Side-chain choices in a minibinder against a bacterial DUF1284 domain-containing protein

This site on a bacterial DUF1284 domain-containing protein posed a mixed chemical problem. Its loops presented nonpolar side chains, including phenylalanine, isoleucine, methionine and proline, while nearby helices carried both acidic and basic groups. A binder had to cover the greasy surface without leaving those charges deprived of water or partners.

Target sequence: MIAIKPHHFVDILTALGEGHVEFQPHAYGHALHCVAEAILRDGNALLRMELGADDICQPCCHNLDGSCNDTIDTSFRPEAPKSKREWNLLIDRRWCERLGLAQDDCLTAREFCLRLRESSEDISDIYREMPRAGVLERQAKLQKGISLFLAKTAPVP

Starting 67-residue minibinder: MPKISEEFYEFMIRLIKTIKKKYGEEEAKKALELLENAIKDGKTDEEVYRLFKKKFRHIFDYFFPFI

The two are predicted to dock like this:
């Protein structure tokens, strides 16, 4: 069972849609590369919704007792929360509301991706503090990533 | 008449100011020149965004991290 933030799964699919098929270890020591590989290899991987520090965040050098202390100056997005932690939580709550998910809900990677397919035609309300040009690009890549993942993980006849 | 929207232009200006704080005057000047040249060339919001993402990949990845 993989504890994962909703937006982490969405971002893995978006990267897949950009053609990103290999993930490299990050200098922060977080486990994105391990979790992404596990999910991309197994559509039946069981996911648990985690709005706090998930399995990707657990080994990260910025994870301080279950809270991310990473700082990025986000003043270019004045309508968004000022901290990365609060911004990620806002995005994750918006995804949970759209997908009908809550903290500790469990579903397979394919089930999550199928919910995304039905709910990602227009993602502008998820990322409303970002420029529309960037949101449209993210939307196109997410939709491509969803299609690729579902094809890759389709049940073997 | 420029093809980029006022909202996107203001976003890019705020981003460039943030680049200046993190990376200094020279990187901010390069980013501003890219924006100004793209506006002169009649680029749309989407074209400018993709160009910035490609040209300043390391900076883009810092401000718009995967995680």
């Amino acid at each position: 069972m993989i504890a994962i933030k909703p937006h982490h799964f969405v971002d893995i699919l978006t990267a897949l849609g950009e053609g990103h098929v290999e993930f490299q270890p990050h200098a922060y020591g977080h486990a994105l590369h391990c979790v992404a590989e596990a999910i991309l290899r197994d559509g039946n991987a069981l996911l648990r919704m985690e709005l706090g520090a998930d399995d990707i965040c657990q080994p990260c050098c910025h994870n301080l007792d279950g809270s991310c202390n990473d700082t990025i100056d986000t003043s270019f997005r004045p309508e968004a929360p000022k901290s990365k932690r609060e911004w990620n939580l806002l995005i994750d709550r918006r995804w949970c509301e759209r997908l009908g998910l809550a903290q500790d809900d469990c579903l397979t990677a394919r089930e999550f991706c199928l919910r995304l397919r039905e709910s990602s035609e227009d993602i502008s309300d998820i990322y409303r503090e970002m420029p529309r040009a960037g949101v449209l690009e993210r939307q196109a890549k997410l939709q491509k990533g969803i299609s690729l993942f579902l094809a890759k993980t389709a049940p073997v006849p | 008449m420029p093809k980029i929207s006022e909202e996107f232009y203001e976003f890019m200006i705020r981003l460039i100011k943030t680049i200046k704080k993190k990376y200094g005057e020279e990187e901010a000047k390069k980013a501003l020149e890219l924006l100004e040249n793209a506006i002169k060339d009649g680029k749309t919001d989407e074209e400018v965004y993709r160009l910035f993402k490609k040209k300043f990949r390391h900076i883009f990845d810092y401000f718009f991290p995967f995680i």

All structures and changes in binding described here were computational predictions, with nothing measured at the bench. Each candidate was built on the best design so far, called the baseline, and compared with it. Residues belong to the binder unless marked as the target's.

1. K22R+E46L+P65Y was predicted to be beneficial and became the baseline. In the C-terminal loop, P65 had rested on target I72, whereas Y65 lay against target R138, which also gained a hydrogen bond to the F64 backbone. Position 46 in helix 3 moved from target A133 to target E137, and position 22 made no lasting contact before or after. Tyrosine suits an arginine neighbour, and removing an acid near target E137 may have helped, but the contributions could not be separated.

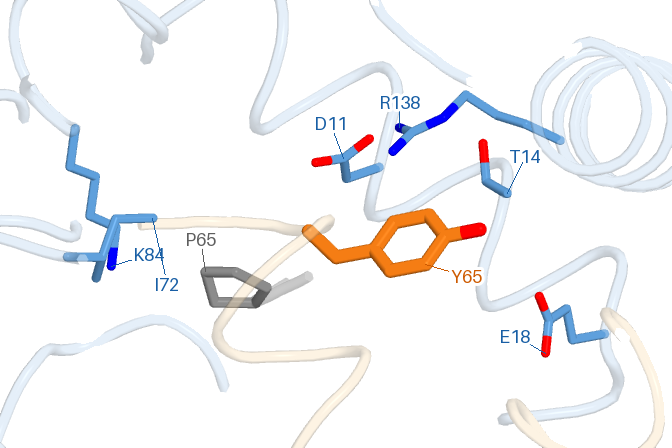
P65Y near target I72 and R138, with the old side chain in gray, the new one in orange and target residues in blue. The close-ups each come from a single predicted structure, whose polar contacts are dashed; the text follows the consensus of the predictions, so the two can differ.

2. F63D scored far below the baseline. The helix 4 phenylalanine had packed against target I72 and F76, while aspartate only grazed target I72, R77 and W87. F8, K53 and F66 also lost contacts. Placing a charge against nonpolar surface was probably costly.

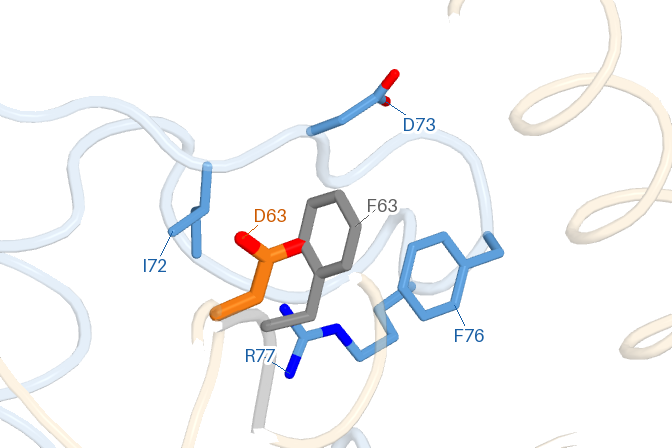
F63D beside target I72, F76 and R77.

3. With F11M+R22V+I67Q, the modelled interface deteriorated sharply. F11 in helix 1 had covered target F76, M130 and P131, the terminal I67 had touched target K84, and R22 had no regular partner. The variant could not be placed reliably, so blaming the lost aromatic ring would be only a guess.

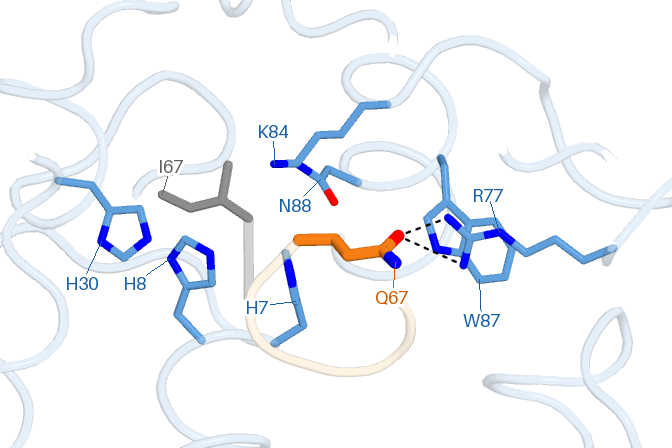
I67Q with target H7, H8, K84 and N88.

4. L15V+F64I+Y65E made binding much less likely, by the model. V15 in helix 1 still reached target F76. I64 in helix 4, however, lost the packing on target F76 and M130 and the backbone hydrogen bond to target R138, and E65 also left that arginine. The binder shifted, suggesting that one or both rings had helped to seat it.

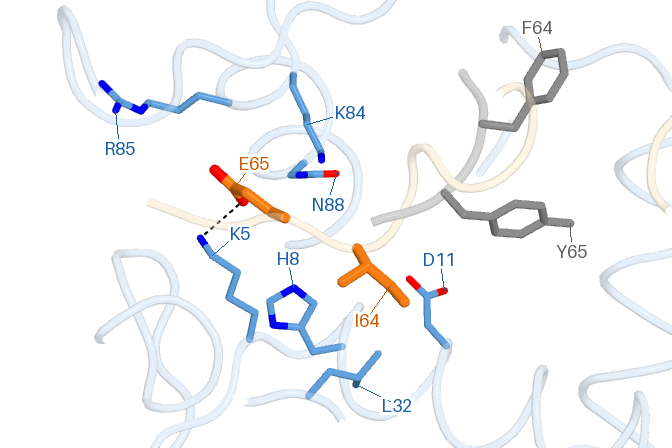
F64I+Y65E near target D11, K84 and N88, with the old binder superimposed on the new pose.

5. Y49E was predicted to be strongly deleterious. The helix 3 tyrosine had lain across target A133, G134 and E137, and glutamate left no dependable binding geometry. Alanine and glycine leave room for a broad ring, which glutamate probably failed to fill while also repelling target E137.

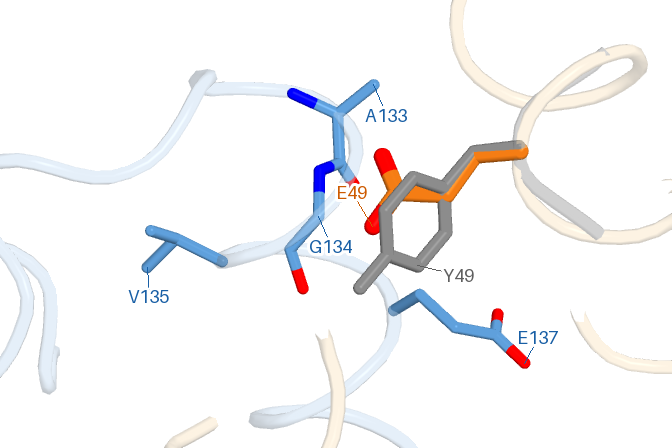
Y49E overlaid on the earlier pose, near target A133, G134 and E137.

6. R14E scored below the baseline. In helix 1, arginine had hydrogen-bonded to the target F76 backbone and packed against target F76 and P78. Glutamate, unable to donate that bond, kept only the packing on target F76. A new hydrogen bond from Y65 to target E18 evidently did not compensate.

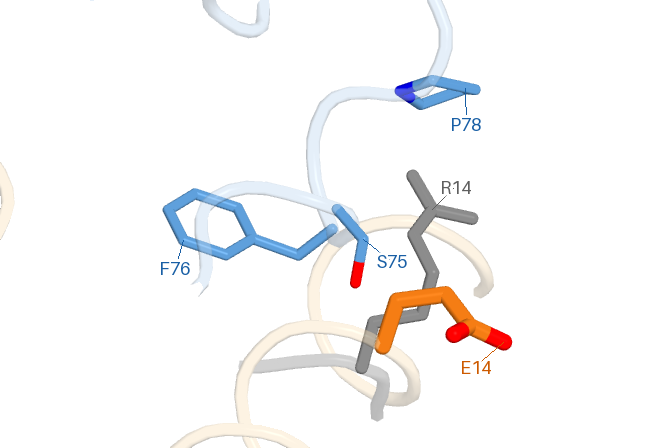
R14E beside target S75, F76 and P78.

7. The modelled interface improved with Y49W+F63L, and both replacements were carried forward. W49 kept the contacts with target A133, G134 and E137 and added target P131. L63 gave up target I72 but stayed on target F76. The wider indole plausibly covered more surface, though neither replacement was tested alone. Set beside F63D, this suggested that position 63 needed nonpolar character more than a ring.

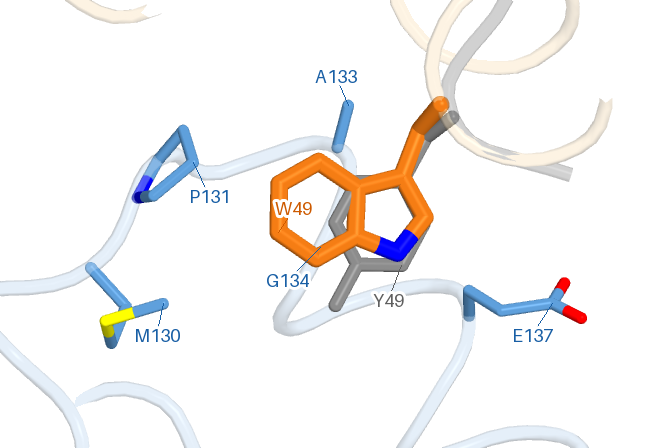
Y49W with target P131, A133, G134 and E137.

8. F11G+K21S+Y65Q scored far below the new baseline. Glycine removed nearly all of the packing on target F76 and P131, serine in helix 1 lost the salt bridge to target D73, and glutamine lost target R138. The binder moved, and R14 switched its hydrogen bond from the backbone of target F76 to that of target S75. Any of these losses could have contributed.

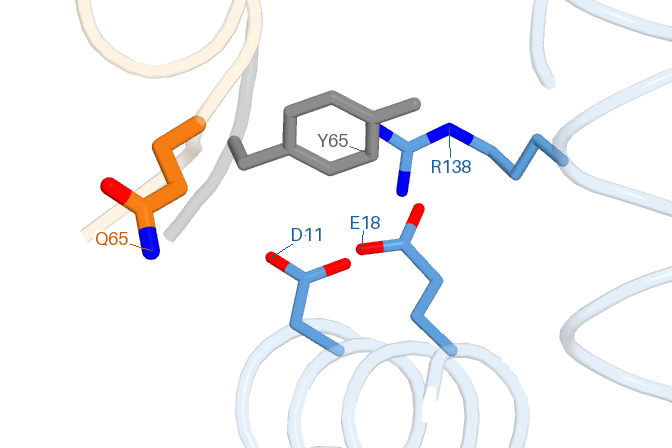
Y65Q near target D11, E18 and R138.

9. I67H was predicted to be neutral and was not kept. Histidine retained the contact with target K84 and added packing and a backbone hydrogen bond with target N88, while W49 reached target M130. The extra contacts brought no clear advantage.

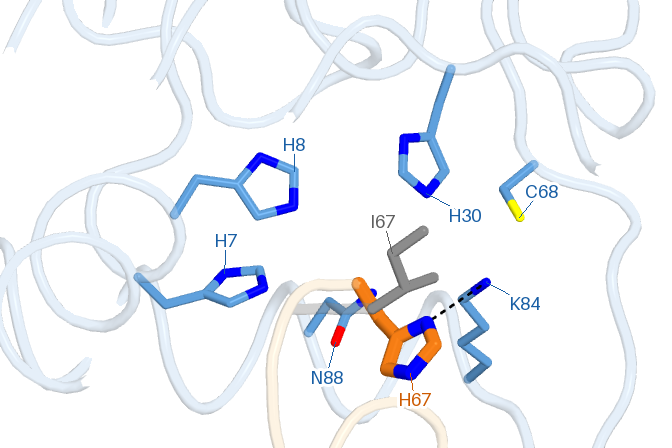
I67H among target H30, K84 and N88.

10. R14F left the design far less likely to bind, by the model. The ring touched target S75 and F76 but could not reproduce arginine's hydrogen bond. L15 also lost target F76, and T18 lost target D73. Together with R14E, this pointed to a need for a flexible hydrogen-bond donor here.

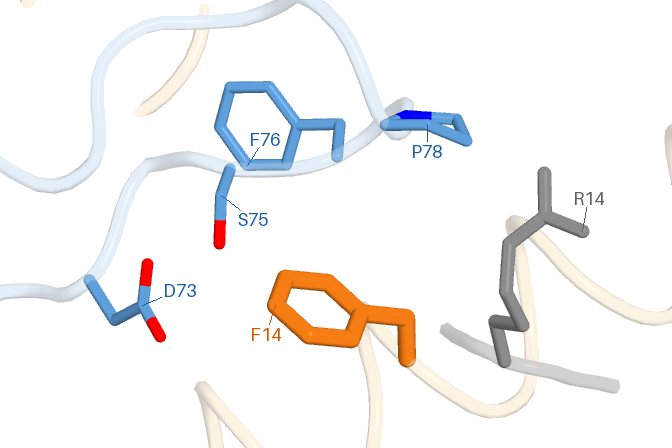
R14F beside target S75, F76 and P78.

11. I67A scored about level with the baseline, which stayed unchanged. Isoleucine had packed against target K84, whereas alanine only brushed it and target H7, H8 and N88. The terminal side chain apparently contributed little in this setting.

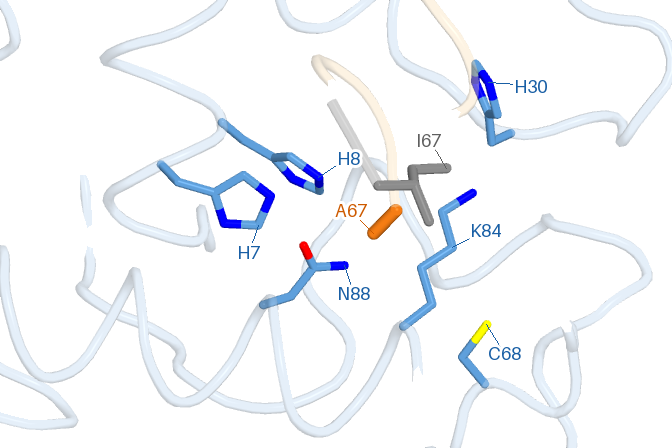
I67A near target H7, H8, K84 and N88.

12. Y62W was predicted to be deleterious. The helix 4 tyrosine had fitted against target Y28, D70 and I72 and hydrogen-bonded to the aspartate. Tryptophan retained only target I72, so the size and hydroxyl of tyrosine seemed better matched to this partly polar spot.

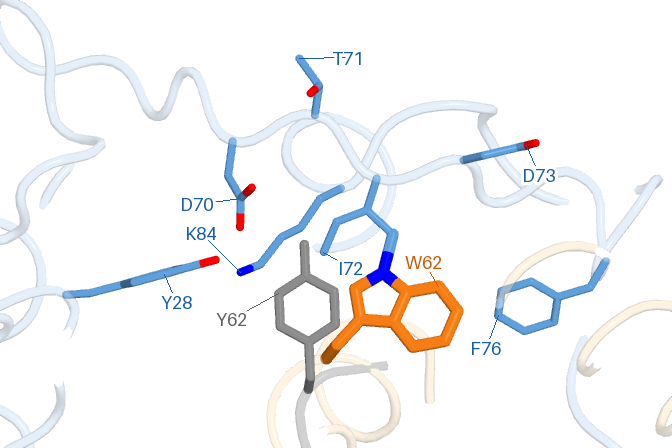
Y62W with target Y28, D70 and I72.

13. D45L+Y65F caused the modelled interface to deteriorate severely. D45 in helix 3 had scarcely reached target A133, and Y65 had leaned on target R138. The variant had no trustworthy placement. Those contacts did not explain so large a drop, which could have come from either replacement.

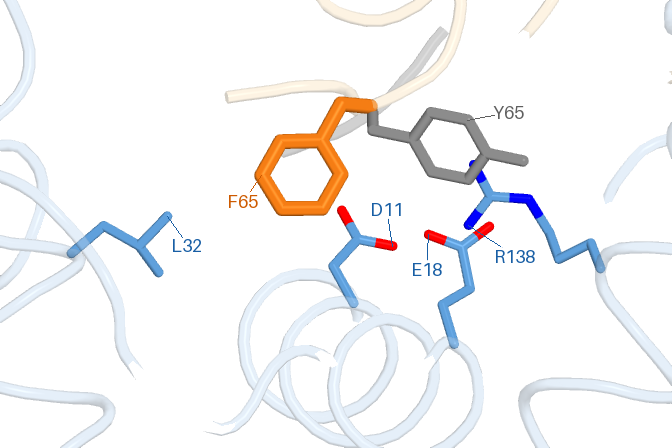
Y65F near target D11, E18 and R138.

14. Y62E+F66Q+I67V scored below the baseline. E62 traded the tyrosine's contacts for a backbone hydrogen bond to target K84. In the loop, F66 had packed on target D11, I12 and L32 and bonded through its backbone to target H8 and D11, while Q66 made only glancing contacts. V67 touched target H30 and formed backbone hydrogen bonds to target K84 and N88, apparently too little to offset the losses.

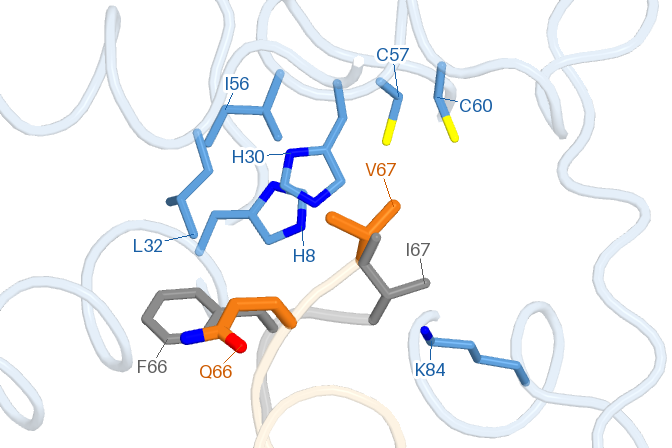
F66Q+I67V among target H8, H30, L32 and K84.

15. By the model, D45I+W49E+F66V was much less likely to bind. D45 had been marginal, but W49 had spanned target P131, A133, G134 and E137, and F66 had reached target D11, I12 and L32. No reliable complex emerged. Given Y49E, glutamate at 49 may have been enough to cause this, so little could be inferred about the other two.

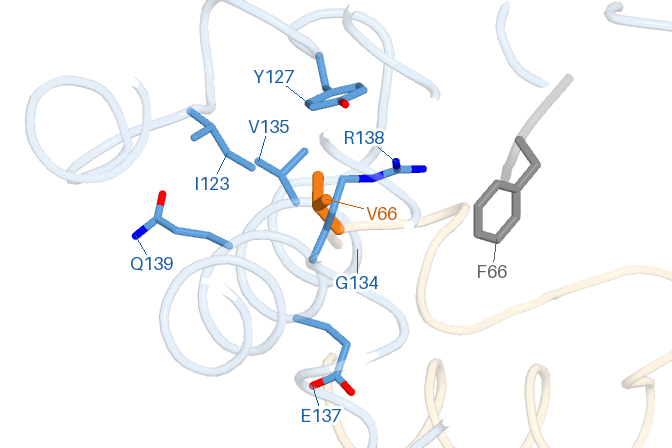
F66V superimposed on the earlier pose, with target Y127, G134, E137 and R138.

16. F8I+I67Y was predicted to be neutral, and neither replacement was retained. I8 in helix 1 touched target P131 and A133 just as phenylalanine had. Y67 packed on target H30 and met target K84 through a backbone hydrogen bond in place of packing. Both positions looked tolerant, although opposing effects could have cancelled.

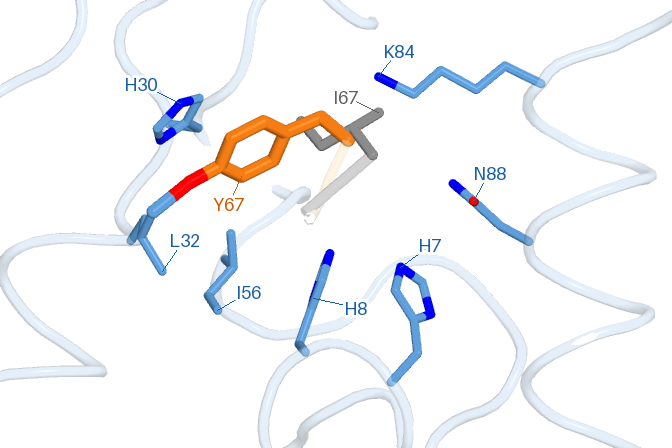
I67Y near target H30, I56 and K84.

17. F66P improved the modelled interface and was kept. Proline gave up the phenylalanine's contacts with target H8, D11, I12 and L32, instead packing on target K84 and making a backbone hydrogen bond to target H7. The I67 backbone gained a bond to target N88, and W49 reached target M130. Proline restricts backbone motion and may have held the tail in a favorable shape.

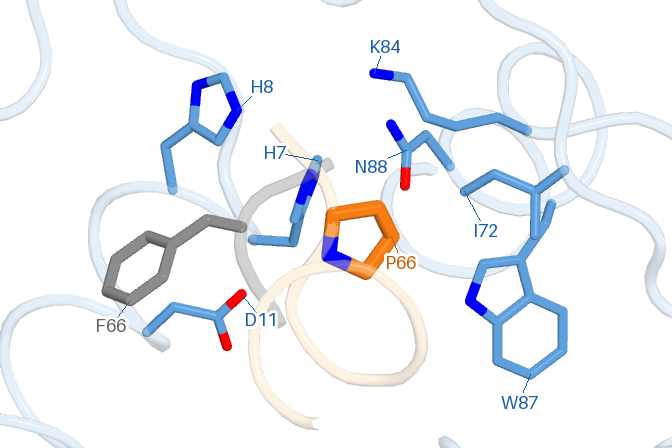
F66P among target H7, D11, K84 and N88.

The best design overall was candidate 17, which carried K22R+E46L+Y49W+F63L+P65Y+F66P. It scored far above the starting design, and its interface was predicted with confidence.

Final sequence: MPKISEEFYEFMIRLIKTIKKRYGEEEAKKALELLENAIKDGKTDLEVWRLFKKKFRHIFDYLFYPI

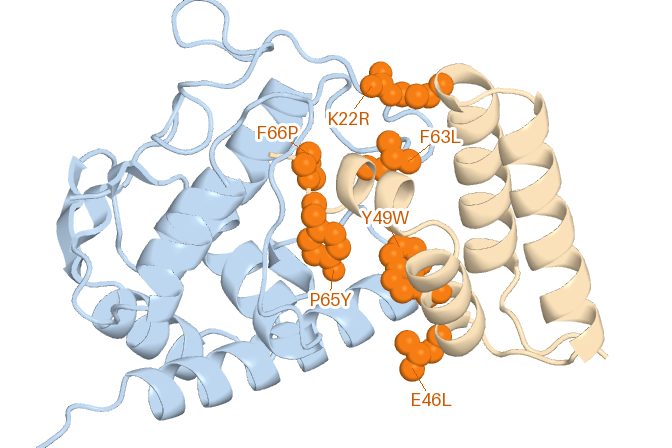
The final complex, with the target in pale blue, the binder in pale orange and side chains that differ from the start as orange spheres.

The predictions favored a nonpolar cluster around target F76, built from F11, L15, L63 and F64, and a broad aromatic at 49 over target P131 and G134. Beside these, they preferred arginine at 14 for the target F76 backbone and tyrosine at 62 for target D70. Salt bridges joined K21 to target D73, R50 to target E137, and K53 to target E18 and E137, though none was tested alone.

In the tail, the predictions favored proline at 66 and, on evidence from combined replacements only, tyrosine at 65 against target R138. Position 67 accepted several side chains. They argued against acids at 14, 49 and 63, phenylalanine at 14, tryptophan at 62, and combinations that removed the rings at 11, 64 or 65.